Mutating a nanobody against a 2-oxoglutarate dehydrogenase E1 protein

The target is the 2-oxoglutarate dehydrogenase E1 component/KDG C-terminal domain-containing protein from Collibacillus ludicampi.

Target sequence, possibly a single domain: MRVLDDPYTANNGKEVERLILCTGKVAIDLSAALETGAFATNRLAIVRVEQLYPFPQDDLLQVLKRYPRLREVVWVQEEPKNMGAWMYMQPRLQALIHTPLRYIGWPERSSPAEGMADVHEGNQKQIIDKTLNFD

Starting nanobody, numbered sequentially along the chain: EVQLVESGGGLVQPGGSLRLSCTTSTSSFSRMEMGWYRQAPGKQRELVASISSGGGTKYADSMKGRFTISRDNARNTVFLEMNNLTTEDTAVYYCNAEFDPNPFETYYYWGQGTQVTVSS

Folding the sequences together gives this model.
């Protein structure tokens, strides 16, 4: 499947306010964080985009139909803004959605940050917390 | 909740001028990068002009010299002055705001659009 909908919300998505789109390892980290019970899961859906190219427009449109009360769509990645899929996804997502679009991930970089191992661990926690928290 | 409201669109003859305005309700306006995009039927949305929080401007090559973006932070308003319009400028024009509240997040807000029609 090109796009994997959230198994817990797909049949009762009317309370979902935040649609989280992600791919790769960050989807696993988000799922693990939800299992801690620290976040309000009924207001968010985590959707995994397994195939980016060609762009899965019809699959994403079907997912969007399941969540009629969305307030925002969020793209989450672990890569710097300019080095992951965001630059490809942003214009294509903008064409599909009528909500605000939010990027969560590393800021734009010209090269990998020095000290990446220690910085990555702290940044990963911030990315997860910002993605799953409602302020 | 950030809302962007465009105004100033309409019908104009070739060679004419229009001024678009976009007003927002947020106290964060002065920290936002503001922009104008347009979308003609059957085409992708394209950048027309943007203006950073510090006032730096950027224009698509085809609009350079004809269009001017400016902002009034006291009134939470961004403007697009469009001169020497041609039928190829016919499109829905969208106001856009880009806001980075911290290093890890960027918010993208869009208005509902205002129609500009250039017709003889």
């Amino acid at each position: 499947m090109r796009v994997l909908d959230d198994p817990y919300t797909a049949n009762n998505g009317k309370e979902v306010e935040r649609l989280i789109l992600c791919t790769g390892k960050v989807a696993i980290d988000l799922s693990a964080a939800l299992e801690t019970g620290a976040f309000a899961t009924n207001r968010l859906a985590i959707v995994r985009v397994e195939q980016l190219y060609p762009f899965p427009q019809d699959d994403l449109l079907q997912v969007l139909k399941r969540y009629p009360r969305l307030r925002e769509v969020v793209w989450v990645q672990e890569e710097p803004k300019n080095m992951g899929a965001w630059m490809y996804m942003q214009p294509r997502l903008q064409a599909l959605i009528h909500t605000p679009l939010r990027y969560i991930g590393w800021p734009e970089r010209s090269s990998p940050a020095e000290g990446m191992a220690d910085v990555h661990e702290g940044n990963q926690k911030q990315i997860i917390d910002k993605t799953l928290n409602f302020d | 909740e950030v809302q962007l409201v465009e105004s100033g669109g309409g019908l104009v003859q070739p060679g004419g001028s229009l001024r678009l305005s976009c007003t927002t309700s947020t106290s964060s306006f002065s920290r936002m990068e503001m922009g104008w995009y347009r979308q003609a039927p059957g085409k992708q949305r394209e950048l027309v002009a943007s203006i950073s929080s510090g006032g730096g401007t950027k224009y698509a090559d085809s609009m350079k010299g004809r269009f001017t973006i400016s902002r009034d932070n006291a009134r939470n308003t961004v403007f697009l002055e469009m001169n020497n319009l041609t039928t190829e400028d016919t499109a829905v024009y969208y106001c856009n705001a880009e806001f980075d509240p911290n290093p890890f997040e960027t918010y993208y807000y869009w208005g509902q659009g205002t129609q500009v029609t250039v017709s003889s």

None of these binders has been made or assayed; all structures and binding effects are predictions.

Q: The binder's Phe104, in the CDR3 loop, rests against target Pro107, Asn123, Gln126 and Lys130. What does Phe104Val do?

A: The predicted effect is negative, so the starting design remains the parent. Valine keeps the backbone hydrogen bond to target Gly105 and touches Gln126 and Ile127, but loses Pro107, Asn123 and Lys130. It is probably too small to span this patch.

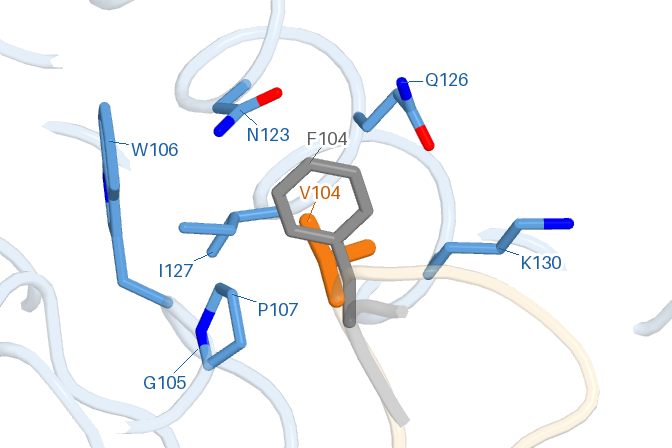
Phe104Val, with the old side chain gray, the new one orange, and target residues including Gly105, Pro107 and Gln126 blue. Only one of the repeated predictions is pictured each time, with dashes for its possible hydrogen bonds; some don't hold up in repeat predictions, and the text doesn't count them.

Q: Binder Thr106 hydrogen-bonds to target Lys81 and pairs its backbone with target Tyr103. How does Thr106Phe fare?

A: Its predicted effect is strongly negative, and it is dropped. No reliable binding pose emerges. Phenylalanine has no hydroxyl to offer the lysine, and its bulk may disrupt the backbone pairing.

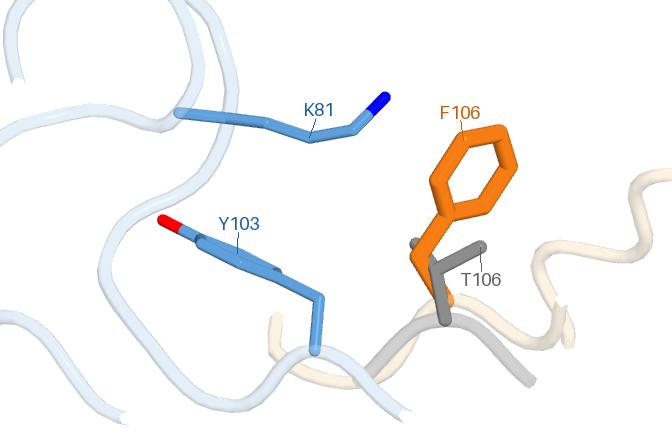
Thr106Phe beside target Lys81 and Tyr103.

Q: Binder Pro103 grazes target Gly105, Trp106 and Pro107, binder Phe104 covers its patch, and binder Tyr107 hydrogen-bonds to target Arg102. What comes of combining Pro103Arg, Phe104Val and Tyr107Lys?

A: Together they have a negative predicted effect, and the parent stays. The candidate cannot be placed with confidence. The valine is unfavorable alone, but the share of the other mutations is unknown.

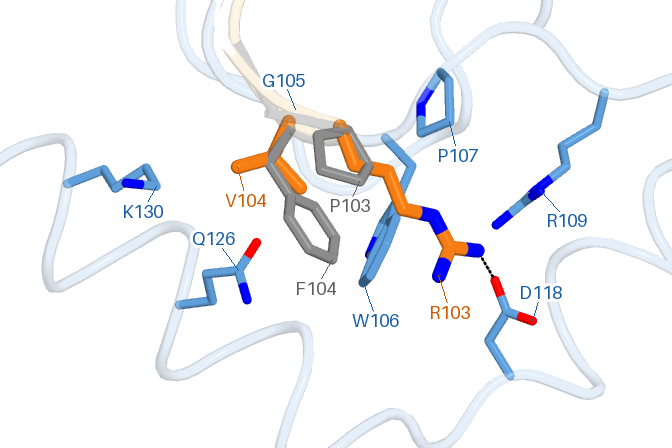
Phe104Val and Pro103Arg near target Gly105, Trp106 and Pro107.

Q: Binder Tyr107 lies against target Arg102 as well as hydrogen-bonding to it. What about Tyr107Arg?

A: The predicted effect is positive, and this candidate becomes the parent. The new arginine still leans on Arg102, but loses the hydrogen bond and brings like charges together, so local contacts do not explain the gain. Shifts elsewhere may contribute, including a new hydrogen bond from binder Arg45 to target His98.

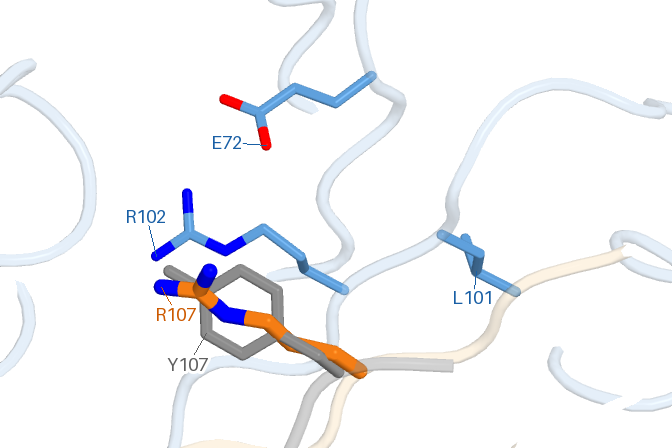
Tyr107Arg with target Glu72, Leu101 and Arg102.

Q: Binder Glu105 forms a salt bridge with target Arg102. What happens with Glu105Met?

A: A large negative effect is predicted, so glutamate stays. The pose becomes uncertain. Methionine is similar in length but uncharged, which suggests that the charge matters.

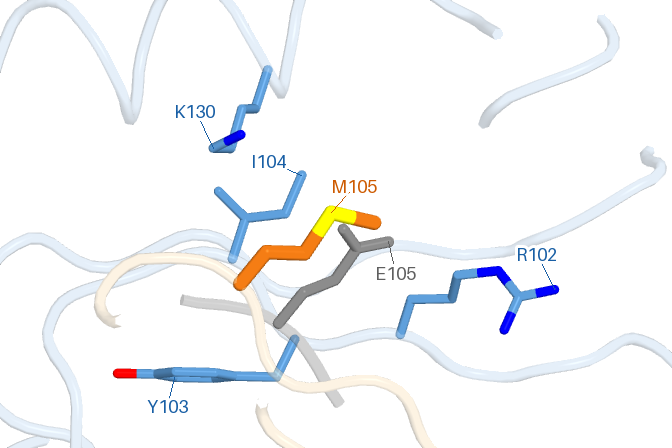
Glu105Met near target Arg102 and Lys130.

Q: How does Glu105Asp do at the same salt bridge?

A: Here the predicted effect is positive, and the mutation is carried forward. Aspartate keeps the bridge to target Arg102 and touches target Lys130, which binder Phe104 releases. The shorter side chain may hold the charge in place with less flexibility.

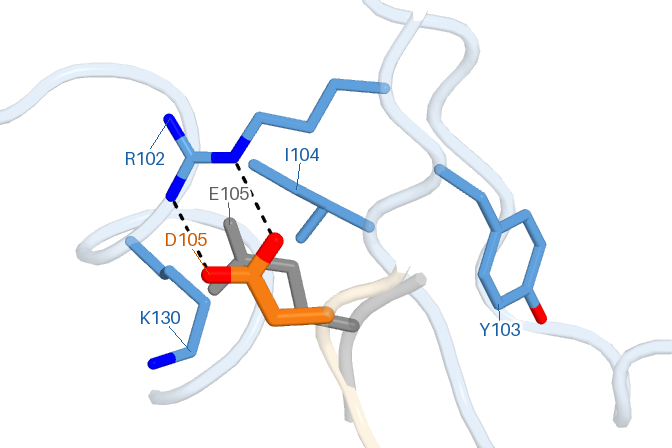
Glu105Asp near target Arg102 and Lys130.

Q: With binder Asp105 now meeting target Arg102 and Lys130, what does Asp105Pro do?

A: It has a strongly negative predicted effect and is discarded. No dependable complex is modelled. Proline removes the charge and may also distort a stretch of backbone that pairs with the target.

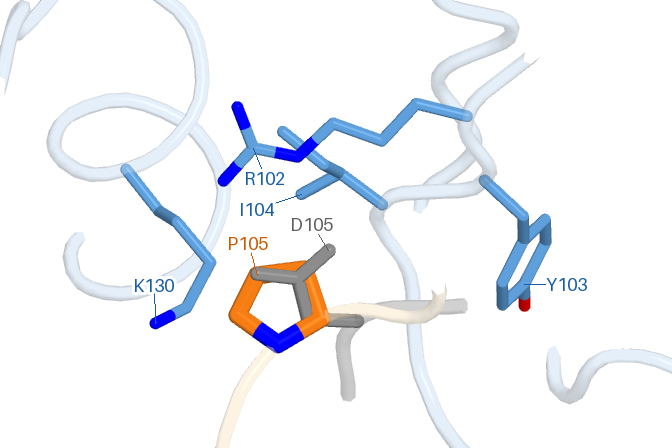
Asp105Pro, laid onto the parent's pose, near target Arg102 and Lys130.

Q: And Asp105Thr, replacing the same partner of target Arg102?

A: The predicted effect is strongly negative, leaving aspartate in place. This pose is also unreliable. Threonine is near aspartate in size and lacks proline's constraints, so the missing charge is the likeliest common cause.

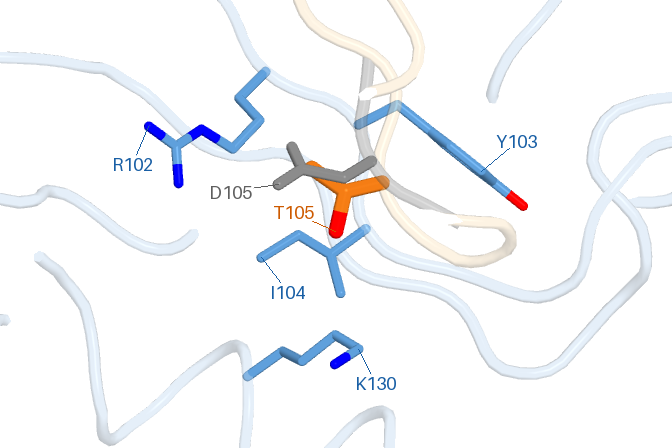
Asp105Thr near target Arg102 and Lys130.

Q: Binder Asn96, at the base of CDR3, only brushes target Gln94. What follows from Asn96Thr?

A: The effect is predicted to be negative, and asparagine is retained. Threonine makes no lasting target contact. Binder Tyr37 gains contact with Gln94, but binder Gly111 loses its backbone hydrogen bond to target His98, perhaps because the branched side chain shifts how the framework sits.

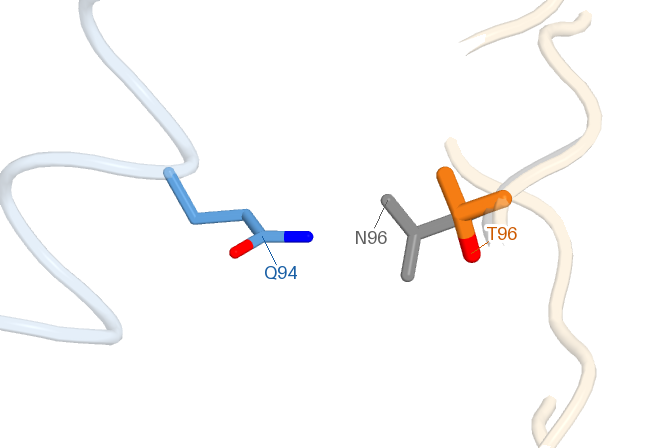
Asn96Thr beside target Gln94.

Q: Binder Asp100 lightly touches target Lys81, and binder Phe104 covers target Gly105 to Pro107. Binder Tyr108 nestles against target Trp86, Gln90, Gln94 and Leu101. How do Asp100Gln, Phe104Lys and Tyr108Asn fare together?

A: Their predicted effect is large and negative, and none is kept. The binder finds no convincing pose. Losing both aromatic rings plausibly removes much of the packing, though no single mutation can be blamed.

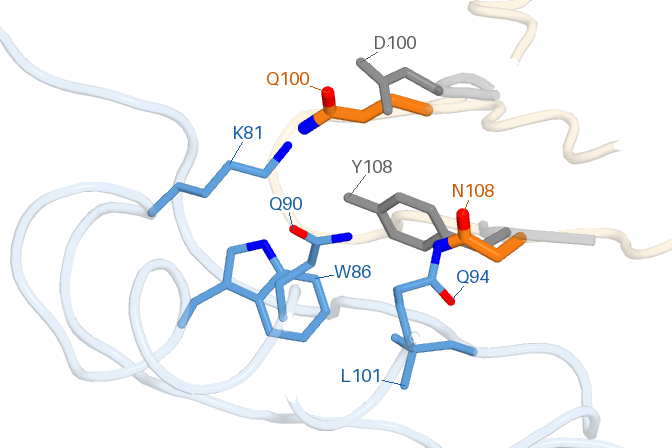
Tyr108Asn and Asp100Gln, laid onto the parent's pose, near target Lys81, Trp86 and Leu101.

Q: Binder Glu33 and Met34, in CDR1, have no steady target contact, while binder Asn102 just reaches target Lys130. What do Glu33Gly, Met34Leu and Asn102Asp bring?

A: They bring a positive predicted effect, and all three enter the parent. Asp102 forms a salt bridge with Lys130, on a target helix, and binder Asn96 gains a hydrogen bond to target Gln94. The charge pair is a plausible reason, but the CDR1 mutations could contribute indirectly.

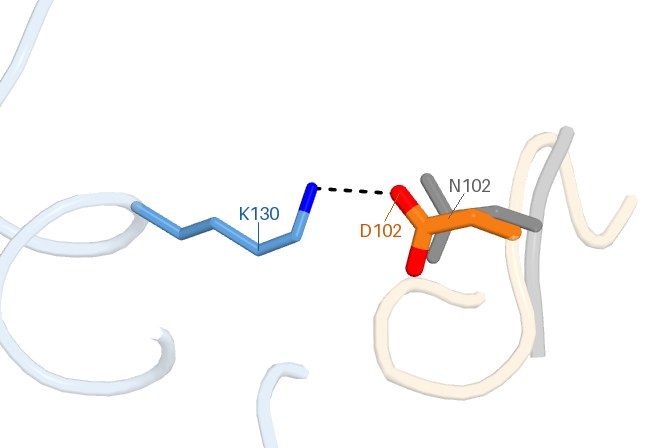
Asn102Asp beside target Lys130.

Q: Binder Gly56, in CDR2, makes no lasting contact with the target. What does Gly56Ser do?

A: The predicted effect is about neutral, and the parent is unchanged. Serine does not engage the target either, which probably explains the result.

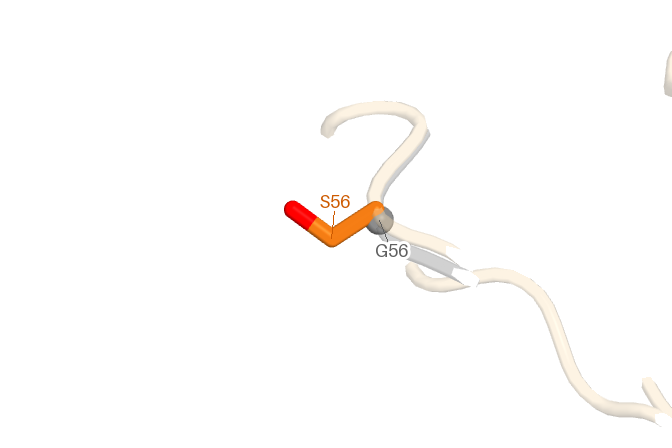
Gly56Ser, with no target residue close enough to draw.

Q: Binder Arg107 lies along target Arg102. How does Arg107Lys compare?

A: Lysine has a negative predicted effect, so arginine stays. The packing and the like-charge pairing persist, but binder Asn96 loses its hydrogen bond to target Gln94. Arginine's flat guanidinium group may sit better against another arginine than lysine's amine does.

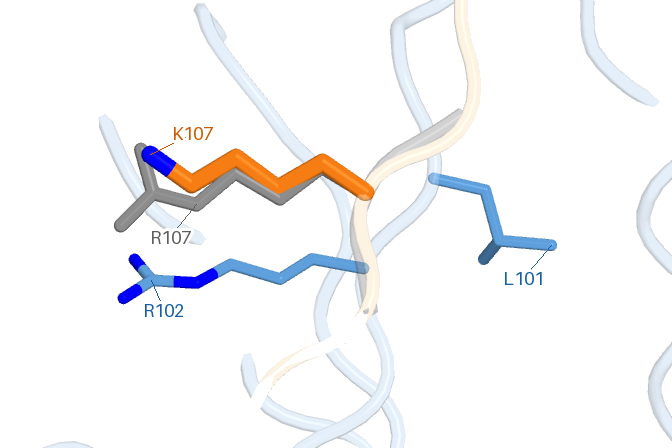
Arg107Lys with target Leu101 and Arg102.

Q: Binder Asp100 skims target Lys81, while binder Asp105 and Arg107 both meet target Arg102. What results from Asp100Gly, Asp105Glu and Arg107Ala?

A: The predicted effect is strongly negative, and the candidate is set aside. Gly100 has no steady contact, Glu105 bridges to target Arg102 and Lys130, and Ala107 still touches Arg102. Binder Gln44, Arg45 and Asn96 lose contacts with target Gln94 and Ala95, which may outweigh the extra salt bridge. The mutations' separate roles are unresolved.

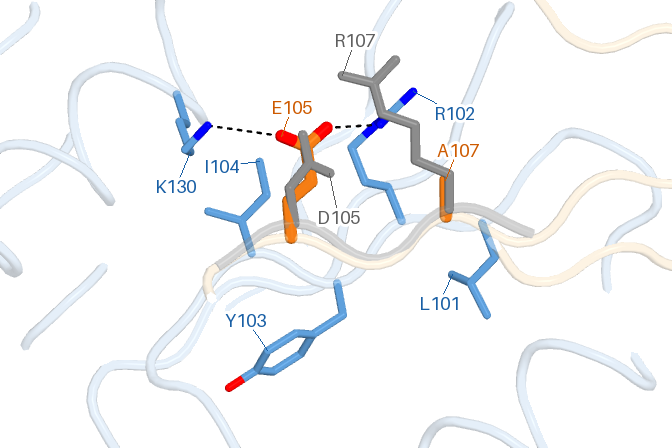
Asp105Glu and Arg107Ala near target Arg102 and Lys130.

Q: Binder Ser28, in CDR1, has no regular partner on the target. What about Ser28Leu?

A: Essentially no effect is predicted, and serine remains. Leucine finds no partner either, so its hydrophobic bulk seems to go unused.

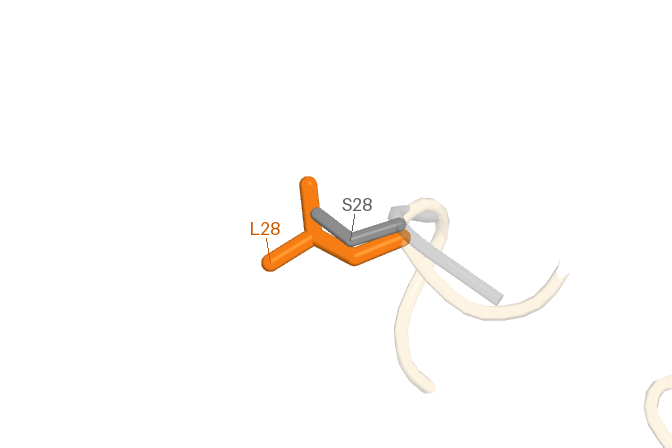
Ser28Leu, with no target residue near enough to show.

Q: On the binder, Asp102 pairs with target Lys130, Thr106 bonds to target Lys81 and Tyr103, and Arg107 rests on target Arg102. How do Asp102Pro, Thr106Ile and Arg107Ile turn out?

A: The combination has a strongly negative predicted effect and is not kept. Its placement on the target is uncertain. Removing both the acid and the hydroxyl that meet the target's lysines is a likely cause, though neither is isolated here.

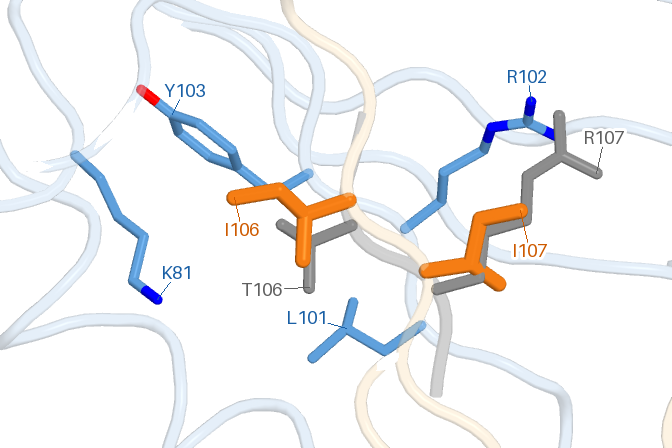
Thr106Ile and Arg107Ile near target Lys81, Arg102 and Tyr103.

Q: Binder Arg107 still sits against target Arg102. What does the reversal, Arg107Tyr, do in this parent?

A: Its predicted effect is negative, and arginine is retained. Tyrosine regains its hydrogen bond to Arg102, and binder Asp100 bridges to target Lys81. However, binder Gln44, Arg45 and Asn96 lose contacts with target Gln94 and Ala95, suggesting that position 107 influences how the whole nanobody is seated.

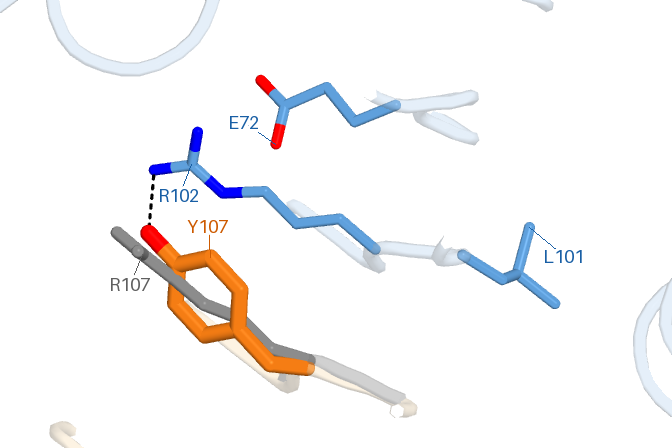
Arg107Tyr with target Glu72, Leu101 and Arg102.

Q: Binder Ser52, in CDR2, lacks a steady target contact. How does Ser52Thr fare?

A: The predicted effect is roughly neutral, so the parent stands. Threonine also stays out of contact, presumably leaving its extra methyl group little to do.

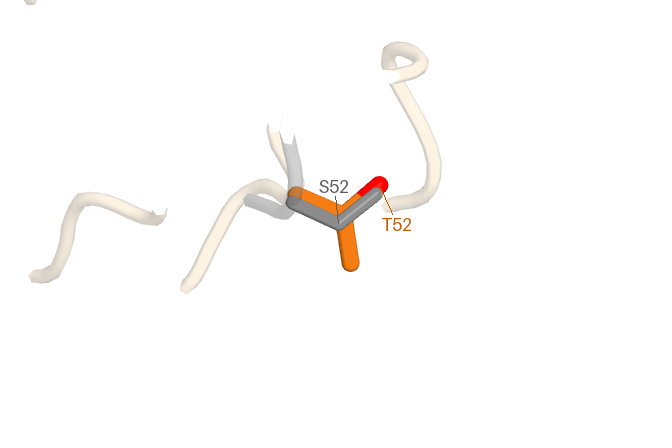
Ser52Thr, with no target residue within drawing range.

The best design overall carries Glu33Gly, Met34Leu, Asn102Asp, Glu105Asp and Tyr107Arg. Their predicted effect relative to the start is strongly positive, and the interface is modelled with confidence.

Final sequence: EVQLVESGGGLVQPGGSLRLSCTTSTSSFSRMGLGWYRQAPGKQRELVASISSGGGTKYADSMKGRFTISRDNARNTVFLEMNNLTTEDTAVYYCNAEFDPDPFDTRYYWGQGTQVTVSS

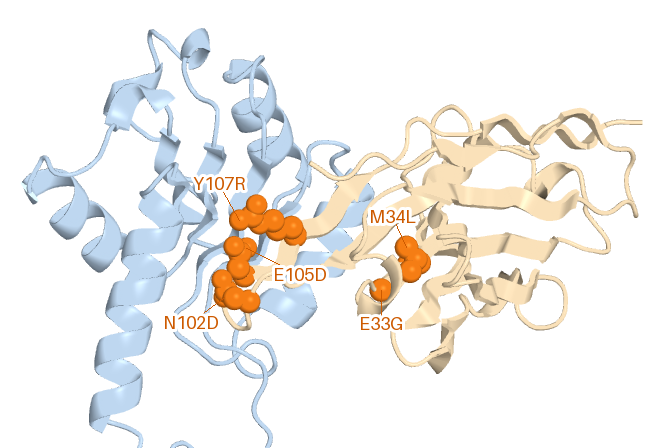
The final complex, with the target pale blue, the binder pale orange, and side chains that differ from the start as orange spheres.

The predictions favor a CDR3 whose backbone at positions 104, 106 and 108 pairs with target Gly105, Tyr103 and Leu101. Along it, they favor a broad aromatic ring at 104, a small hydroxyl-bearing threonine at 106 for target Lys81, and probably tyrosine at 108 against target Trp86, though that position is never mutated alone. Binder position 105 does best with an acid for target Arg102, aspartate ahead of glutamate. Arginine is preferred to lysine or tyrosine at 107 despite the like charge nearby. Aspartate at 102, facing target Lys130, is favored in company with the CDR1 mutations.

The predictions also favor keeping binder Asn96 and framework residues such as Gln44, Arg45 and Trp110 against the target stretch from Gln94 to His98. They argue against removing the charge at binder position 105, shrinking 104, placing a bulky hydrophobic residue at 106 or loosening those framework contacts, and they show little to gain from the mutations tried at 28, 52 and 56.